# Fitting a minibinder to a Prevent-host-death protein

How does a small protein hold on to a surface that water already serves well? This site on the Prevent-host-death protein from Propionibacteriales combines a strand edge, an acidic helix and a polar loop, and a binder must replace the hydrogen bonds to water that it takes from each.

Target sequence: MTNGTLSYDSVAEARANFKDLSVAASEGRPARYMREGKSVAVVDLDRLVRTVALLHPAKAEVFHEDDAVGLAIPELGLAVEGDTLDDAVVDMVEALRDYAQDWVDHLRTASNHSDNWGVVQIIEGSDDAYLTKWILGQVS

Starting minibinder, 65 residues: MLTKMEEIYYEFKERFEKLIEKYKDDPEIQKYLLEEREKFYKSYSNGKPRYKLNFYNLDDFIFEK

Structure prediction before any mutation:
């Protein structure tokens, strides 16, 4: 029988078939269920992160000054300084991790931060190596 | 003429102090802002300053911690 698109009309049906939803998601197949009149998708995390990262580049800016390197992500209002670019990127990864935590804990309903959910998916779903590539504009 | 990072520092400082003044009559928001100020100065003294230039819209601010 077909393992194509999976769509369940309720949370109860989704719960009863959660393995099938998870398998569909892992294979990149459409998988969804209805909850309180809304469609909820089940999506492979790596596929989600790579897709959102391509749609939302960091657009980081690098500033080389006397004995320091500045690194900014203006759309998030984040900036750091380090002794080298590598140091600044390490600091920016930490700043991004802190931002994502604040977003989950405090900011998701704030009107000037609620739309950053996609960036939070990138941050929370990436290891440091991938997040470094995202900061540097090297994702493909 | 200021460097780009000096411009960012002064912009951060200006925005932050405006928030402290705006919410001076709200003790919970003041406590939050003063804690964020302390975090910044700690990062600055460690030679790894972090600038948060896009602060919350604190009029919408609702959270449980």
């Amino acid at each position: 029988m077909t393992n194509g698109t999976l769509s369940y009309d309720s949370v109860a049906e989704a719960r009863a078939n959660f393995k099938d939803l998870s398998v569909a998601a892992s294979e990149g197949r459409p998988a969804r269920y209805m909850r309180e009149g809304k469609s909820v998708a089940v999506v492979d995390l790596d596929r989600l992160v790579r897709t959102v990262a391509l749609l939302h580049p960091a657009k980081a800016e690098v500033f080389h000054e006397d004995d320091a390197v500045g690194l900014a992500i203006p759309e998030l209002g984040l900036a750091v300084e380090g002794d080298t670019l590598d140091d600044a990127v390490v600091d920016m990864v930490e700043a991004l991790r802190d931002y994502a935590q604040d977003w989950v804990d405090h900011l998701r309903t704030a009107s000037n931060h609620s739309d950053n959910w996609g960036v939070v998916q990138i941050i929370e779903g990436s290891d440091d190596a991938y997040l470094t590539k995202w900061i540097l504009g090297q994702v493909s | 003429m200021l460097t780009k990072m000096e411009e960012i520092y002064y912009e951060f400082k200006e925005r932050f102090e405006k928030l402290i003044e705006k919410y001076k009559d709200d003790p919970e928001i003041q406590k939050y802002l003063l804690e964020e100020r302390e975090k910044f100065y700690k990062s600055y003294s460690n030679g790894k300053p972090r600038y948060k230039l896009n602060f919350y819209n604190l009029d919408d601010f609702i959270f449980e911690k």

All structures and binding outcomes here come from computation, and none is measured. Each mutant is built from and compared with the reference, the best design so far.

## Y56->E, F61->Y, I62->P

Q: In the binder's tail, Y56 rests on target L107 and F61 on target H106, while I62 has no steady partner. Is this mutant predicted to bind more poorly than the starting reference?

A: Yes, more poorly. E56 makes a backbone hydrogen bond to target N112, and Y61 touches target H106 and A110, but binder N54 loses its bond to N112. Proline may restrict the tail, though no substitution is isolated.

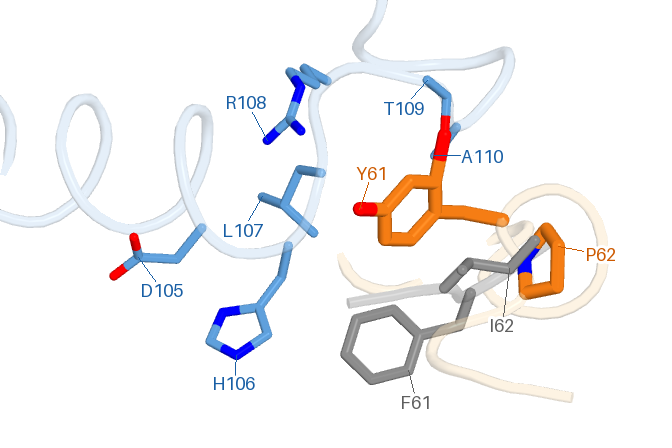
F61->Y and I62->P, with old side chains gray, new ones orange and target residues, including H106 and A110, blue. Each close-up shows one of several predicted models, with close polar atoms joined by dashes; some don't hold up in repeat predictions, and the text doesn't count them.

## L53->H, F55->A, F63->E

Q: Binder L53 pairs backbones with target G77, F55 has a backbone hydrogen bond to target N112, and the binder's own F63 has no lasting contact. Is predicted binding preserved?

A: No, it is greatly reduced. No reliable complex emerges, perhaps because these hydrophobic side chains help organize the binder's loop.

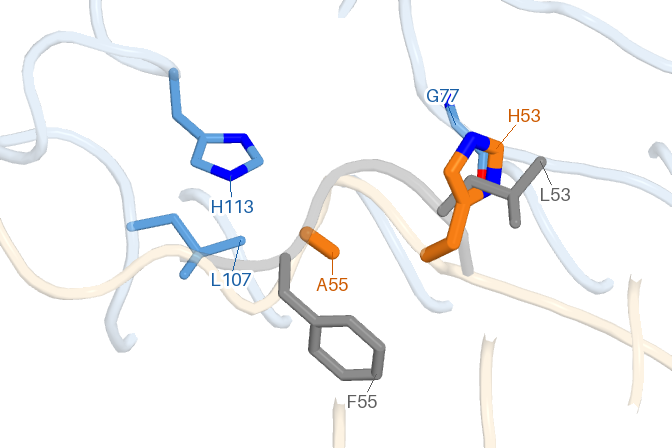
L53->H and F55->A, with target G77, L107 and H113.

## K4->R

Q: K4, in the binder's first helix, lies against target F63 and makes a backbone hydrogen bond to target E65. Is arginine's effect on modelled affinity enhancing, neutral or detrimental?

A: Strongly detrimental. R4 still touches target F63, but the binder shifts, and its residues 3 to 5 lose their hydrogen bonds to E65. Conserving charge apparently does not secure the same placement in this background.

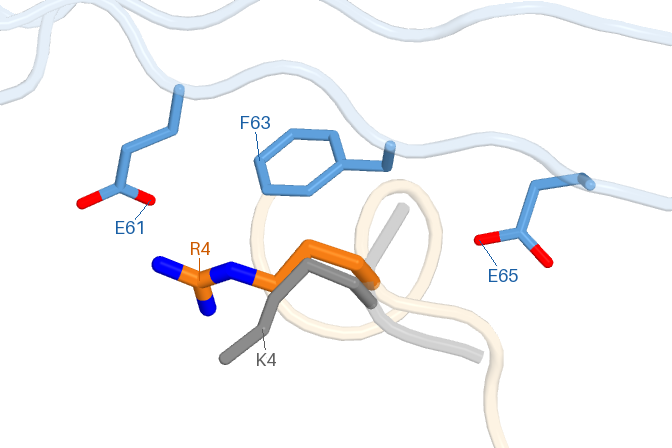
K4->R, with target E61, F63 and E65.

## K52->A

Q: K52, on the binder's strand, forms a salt bridge with target D102. Would alanine hurt the predicted grip?

A: Yes, severely. A52 only grazes target L78, and binder N54 loses its bonds to target N112 and H113. A long, positive side chain probably suits the acidic helix, and alanine offers neither reach nor charge.

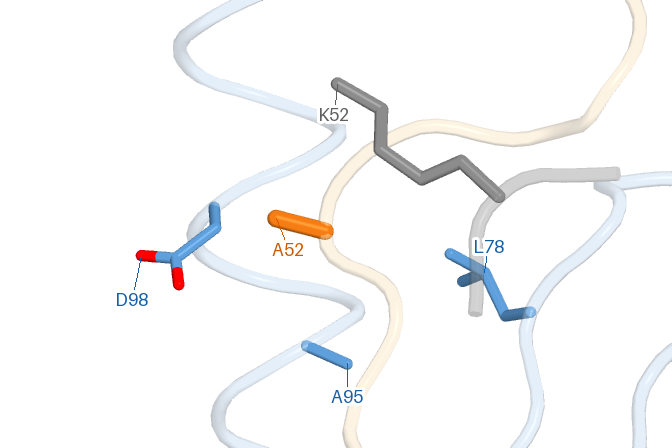
K52->A near target L78, A95 and D98, with the old binder overlaid on the new placement.

## K48->S, L53->T, F55->W

Q: These binder loop residues contact target D91, G77 and N112, respectively. Is the mutant expected to be a poorer binder than the reference?

A: Yes, far poorer. It cannot be placed with confidence. Lost charge, branching at 53 or bulk at 55 could each contribute.

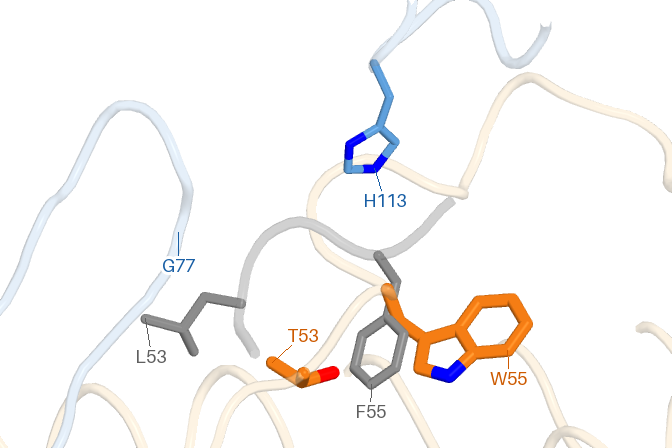
L53->T and F55->W, overlaid on the reference placement near target G77 and H113.

## L53->N

Q: Binder L53 both leans on target G77 and pairs with its backbone. Does predicted binding survive asparagine here?

A: No, it falls sharply, leaving no credible bound arrangement. Asparagine is about leucine's size and could make the same backbone bond, so the position probably needs leucine's particular nonpolar shape.

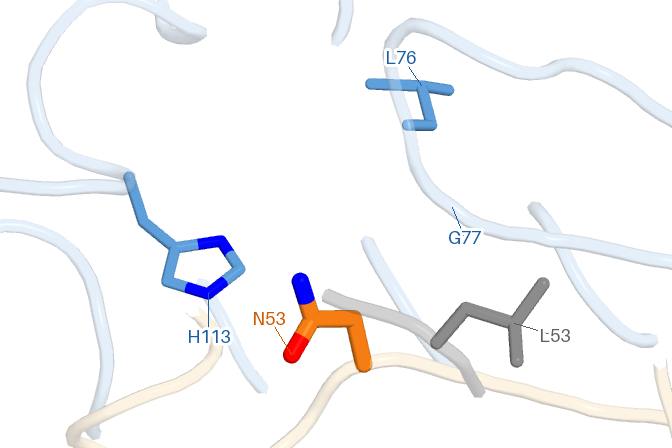
L53->N, overlaid on the reference placement near target L76, G77 and H113.

## F12->W

Q: F12, in the binder's first helix, has no steady target contact. How would you classify tryptophan's effect on computed affinity?

A: Detrimental. W12 makes no steady contact either, yet the binder moves and loses contacts with target H106, S111 and N112. The larger ring may act indirectly, in a way that depends on the rest of the binder.

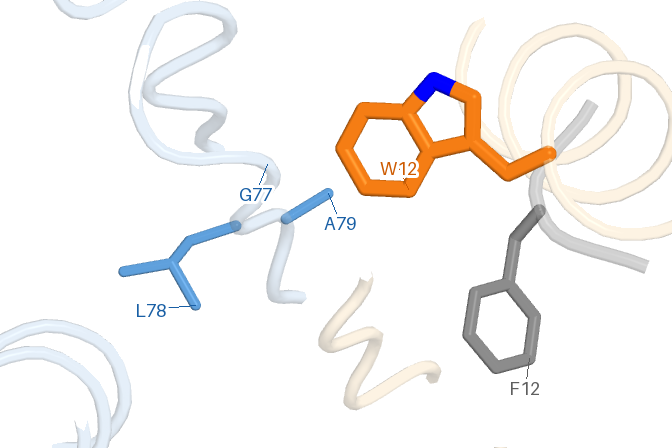
F12->W, with target G77, L78 and A79.

## P49->G, F55->E, F61->A

Q: Binder P49 pairs backbones with target E81, while F55 and F61 meet target N112 and H106. Would these substitutions hurt the modelled grip?

A: Yes, greatly, and no dependable complex results. Glycine may loosen the approach to the strand, and losing the aromatic rings may unsettle the tail.

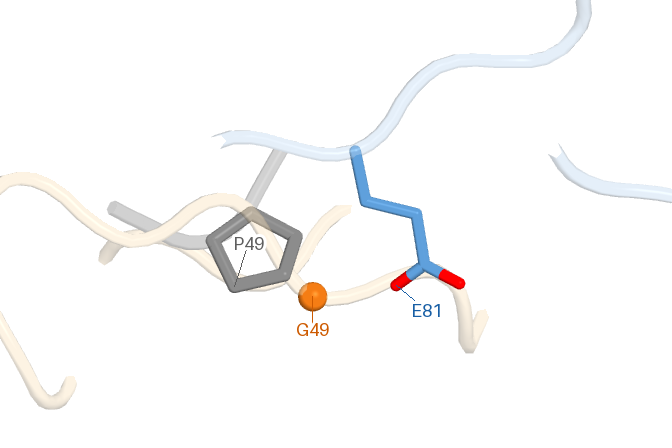
P49->G, with target E81.

## F63->L

Q: Binder F63, near the end of the tail, does not consistently touch the target. Is the leucine mutant predicted to be a poorer binder?

A: Yes, poorer. L63 also lacks a steady partner, and binder N54 loses its bond to target N112. The contacts do not clearly explain the decline.

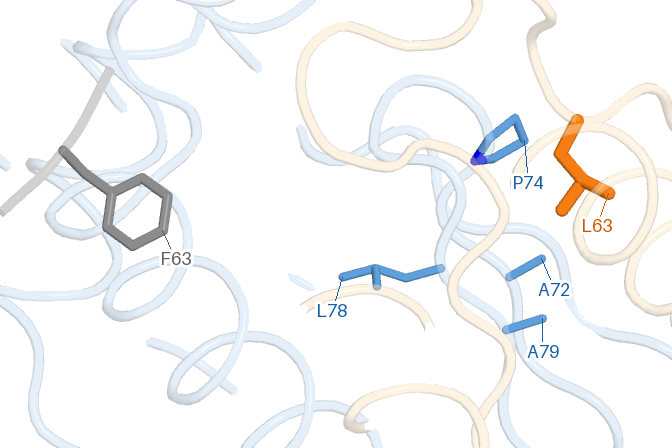
Binder F63->L near target A72, P74, L78 and A79, with the old binder overlaid on the new placement.

## Y51->N, N54->Y, F61->Q

Q: Binder Y51 pairs backbones with target A79, N54 bonds to target N112 and H113, and F61 touches target H106. Is computed binding preserved?

A: No, it is reduced. N51 pairs with target E81 instead, displacing binder P49. Y54 reaches target L78, A95 and D98, and Q61 bonds to target S111. The strand seems to slip along its partner, at a cost the new contacts do not repay.

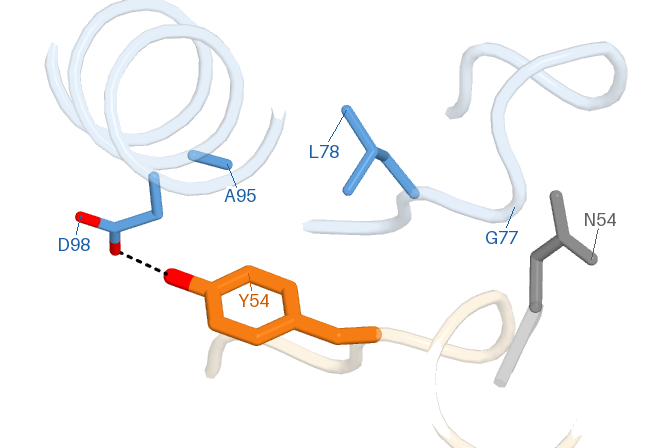
N54->Y near target L78, A95 and D98, with the old binder overlaid on the new placement.

## Y56->D

Q: Binder Y56 sets its ring against target L107. Is aspartate enhancing, neutral or detrimental for predicted affinity?

A: Strongly enhancing, and this mutant becomes the reference. D56 makes a backbone hydrogen bond to target N112, which binder N54 releases. Y32, in the binder's second helix, now bonds to target D102 and touches H106.

A small polar residue may let the tail and helix settle more closely. The earlier mutant containing Y56->E gains similar bonds yet fares worse, so glutamate's extra length or the accompanying substitutions probably matter.

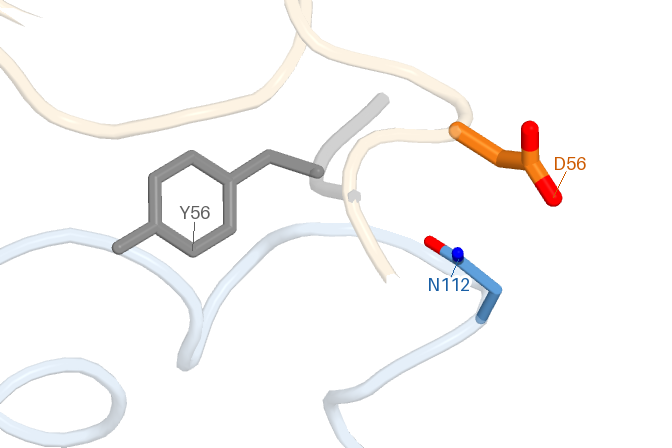
Y56->D near target N112, with the old binder overlaid on the new placement.

## Y51->E, L53->I, F63->L

Q: With D56 carried forward, binder Y51 and L53 pair with target A79 and G77, and binder F63 touches target H106. Would this mutant hurt the expected grip?

A: Yes, badly, with no convincing placement. Glutamate may be repelled by the acidic surface, and isoleucine's branching may fit poorly, but their effects cannot be separated from that of L63.

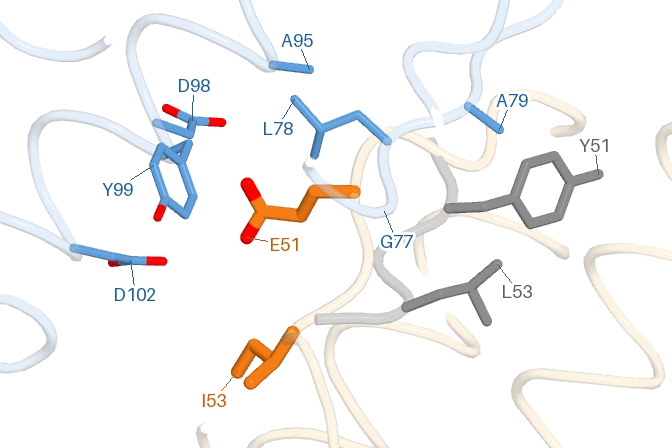
Y51->E and L53->I, with target G77, A79, D98 and D102.

## P49->L, N54->T, D60->P

Q: Binder P49 pairs with target E81, N54 bonds to target L76 and H113, and D60 has a backbone hydrogen bond to target T109. Is this mutant modelled as a poorer binder?

A: Yes, much poorer, and its position on the target is unresolved. Moving prolines and adding a branched threonine may distort the loops flanking the strand.

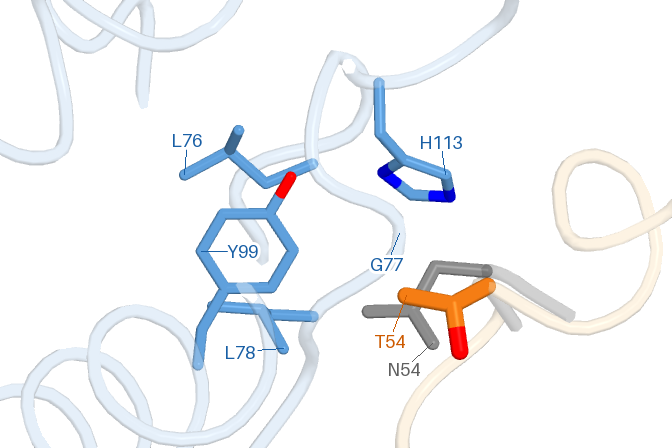
N54->T, with target L76, Y99 and H113.

## N54->Y

Q: Binder N54 bonds to the backbone of target L76 and nestles against H113. Is predicted binding preserved with tyrosine alone?

A: Yes, essentially preserved, and the reference keeps N54. Y54 contacts target G77, L78, Y99, L107 and H113 and bonds to D102. However, binder K52 loses its salt bridge to D102, and binder D56 and N57 lose bonds to the target loop. Gains and losses appear to cancel.

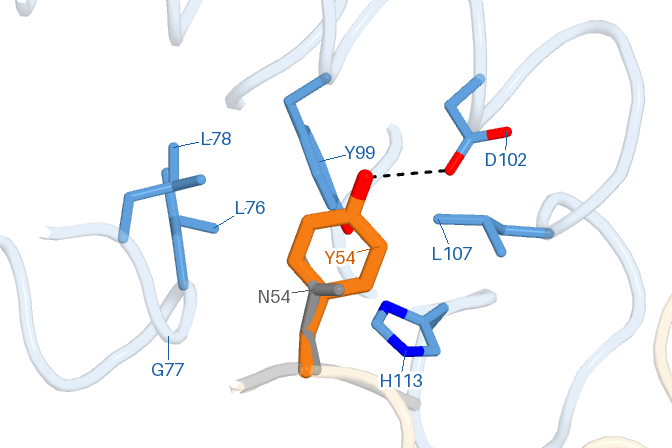
N54->Y, with target L78, Y99, D102, L107 and H113.

## K4->E, Y32->K, P49->E

Q: Binder K4 meets target F63 and E65, Y32 meets target D102 and H106, and P49 pairs with target E81. How would you classify the combined effect on computed affinity?

A: Strongly detrimental. No trustworthy complex appears. Placing glutamates near target E65 and E81 plausibly causes repulsion, and losing the Y32 ring may add to the cost.

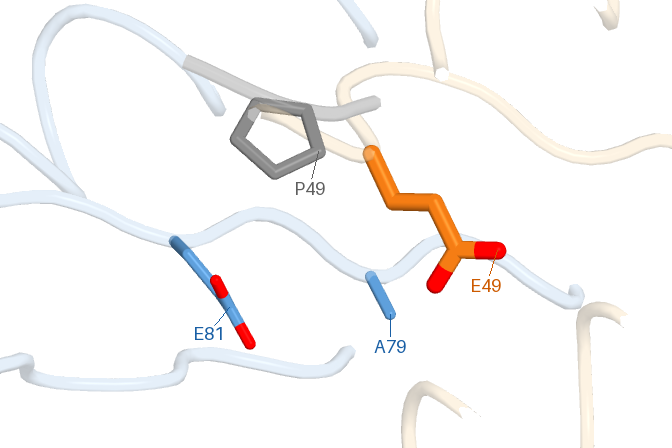
P49->E, with target A79 and E81.

## R50->V, K52->G, N57->Q

Q: Binder R50 and K52 form salt bridges with target E94 and D102, and N57 bonds to target S111 and N112. Would these substitutions hurt the predicted grip?

A: Yes, they would weaken it greatly. No bound arrangement is clear. Stripping the strand of its positive charges is a likely cause, consistent with K52->A, although N57->Q may contribute.

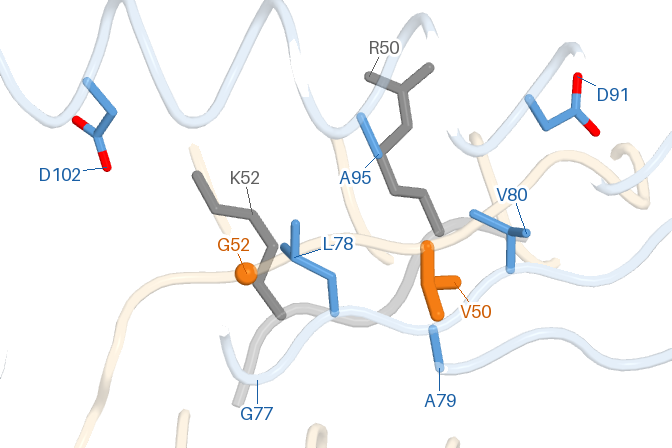
R50->V and K52->G, overlaid on the reference placement near target V80, D91 and D102.

## K4->R, F12->W, D60->E

Q: Binder K4 meets target F63 and E65, F12 has no steady partner, and D60 contacts target T109 and A110. Is this mutant predicted to bind more poorly than the reference?

A: No, it is predicted to bind better and becomes the reference. R4 keeps lysine's contacts, and W12 still has no steady ones. E60 retains target T109 and A110 and adds hydrogen bonds to S111, including its backbone.

Glutamate's longer reach may help, but D60->E is never tested alone. K4->R and F12->W each lower predicted binding in the starting design, so their effects may depend on context or simply be outweighed here.

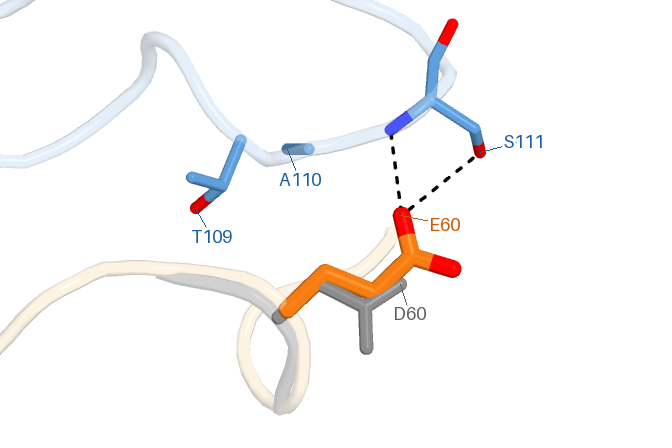
D60->E, with target T109, A110 and S111.

## What the target wants from a binder

The best design carries K4->R, F12->W, Y56->D and D60->E. Its interface is confidently modelled, and its predicted binding is far better than that of the starting design.

Final sequence: MLTRMEEIYYEWKERFEKLIEKYKDDPEIQKYLLEEREKFYKSYSNGKPRYKLNFDNLDEFIFEK

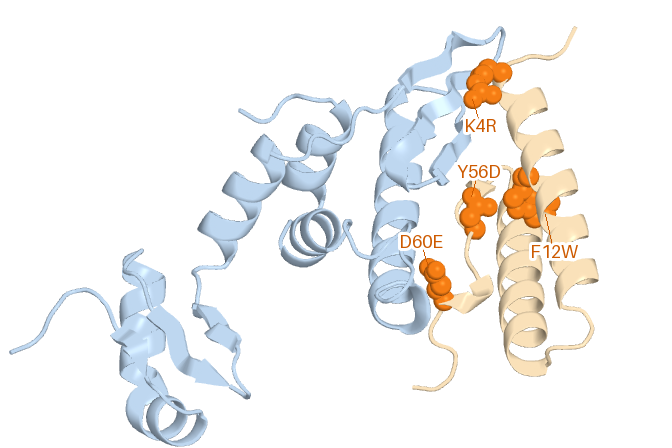
The final complex, with the target pale blue, the binder pale orange and side chains that differ from the start as orange spheres.

The predictions favor a binder strand held in register, with Y51 and L53 pairing backbones with target A79 and G77. They prefer leucine at 53, and every mutant replacing binder P49, Y51 or F55 also fares worse, though always with other substitutions present. Facing the target's acidic E94, D98 and D102, they favor long, positive side chains at binder positions 50 and 52, with the clearest evidence for K52.

On one flank, binder residues 3 to 5 hold target F63 and E65. On the other, the predictions favor aspartate over tyrosine at binder position 56, the clearest single gain. Around it, polar binder residues N54, N57 and E60 bond to the target loop from T109 to H113, while the rings of binder Y32 and F61 meet target H106.

The predictions argue against removing the strand's positive charges, making position 53 polar and, less certainly, adding acids beside target E65 or E81. Extra contacts alone do not ensure better predicted binding, and even a conservative substitution needs judging in the design that will carry it.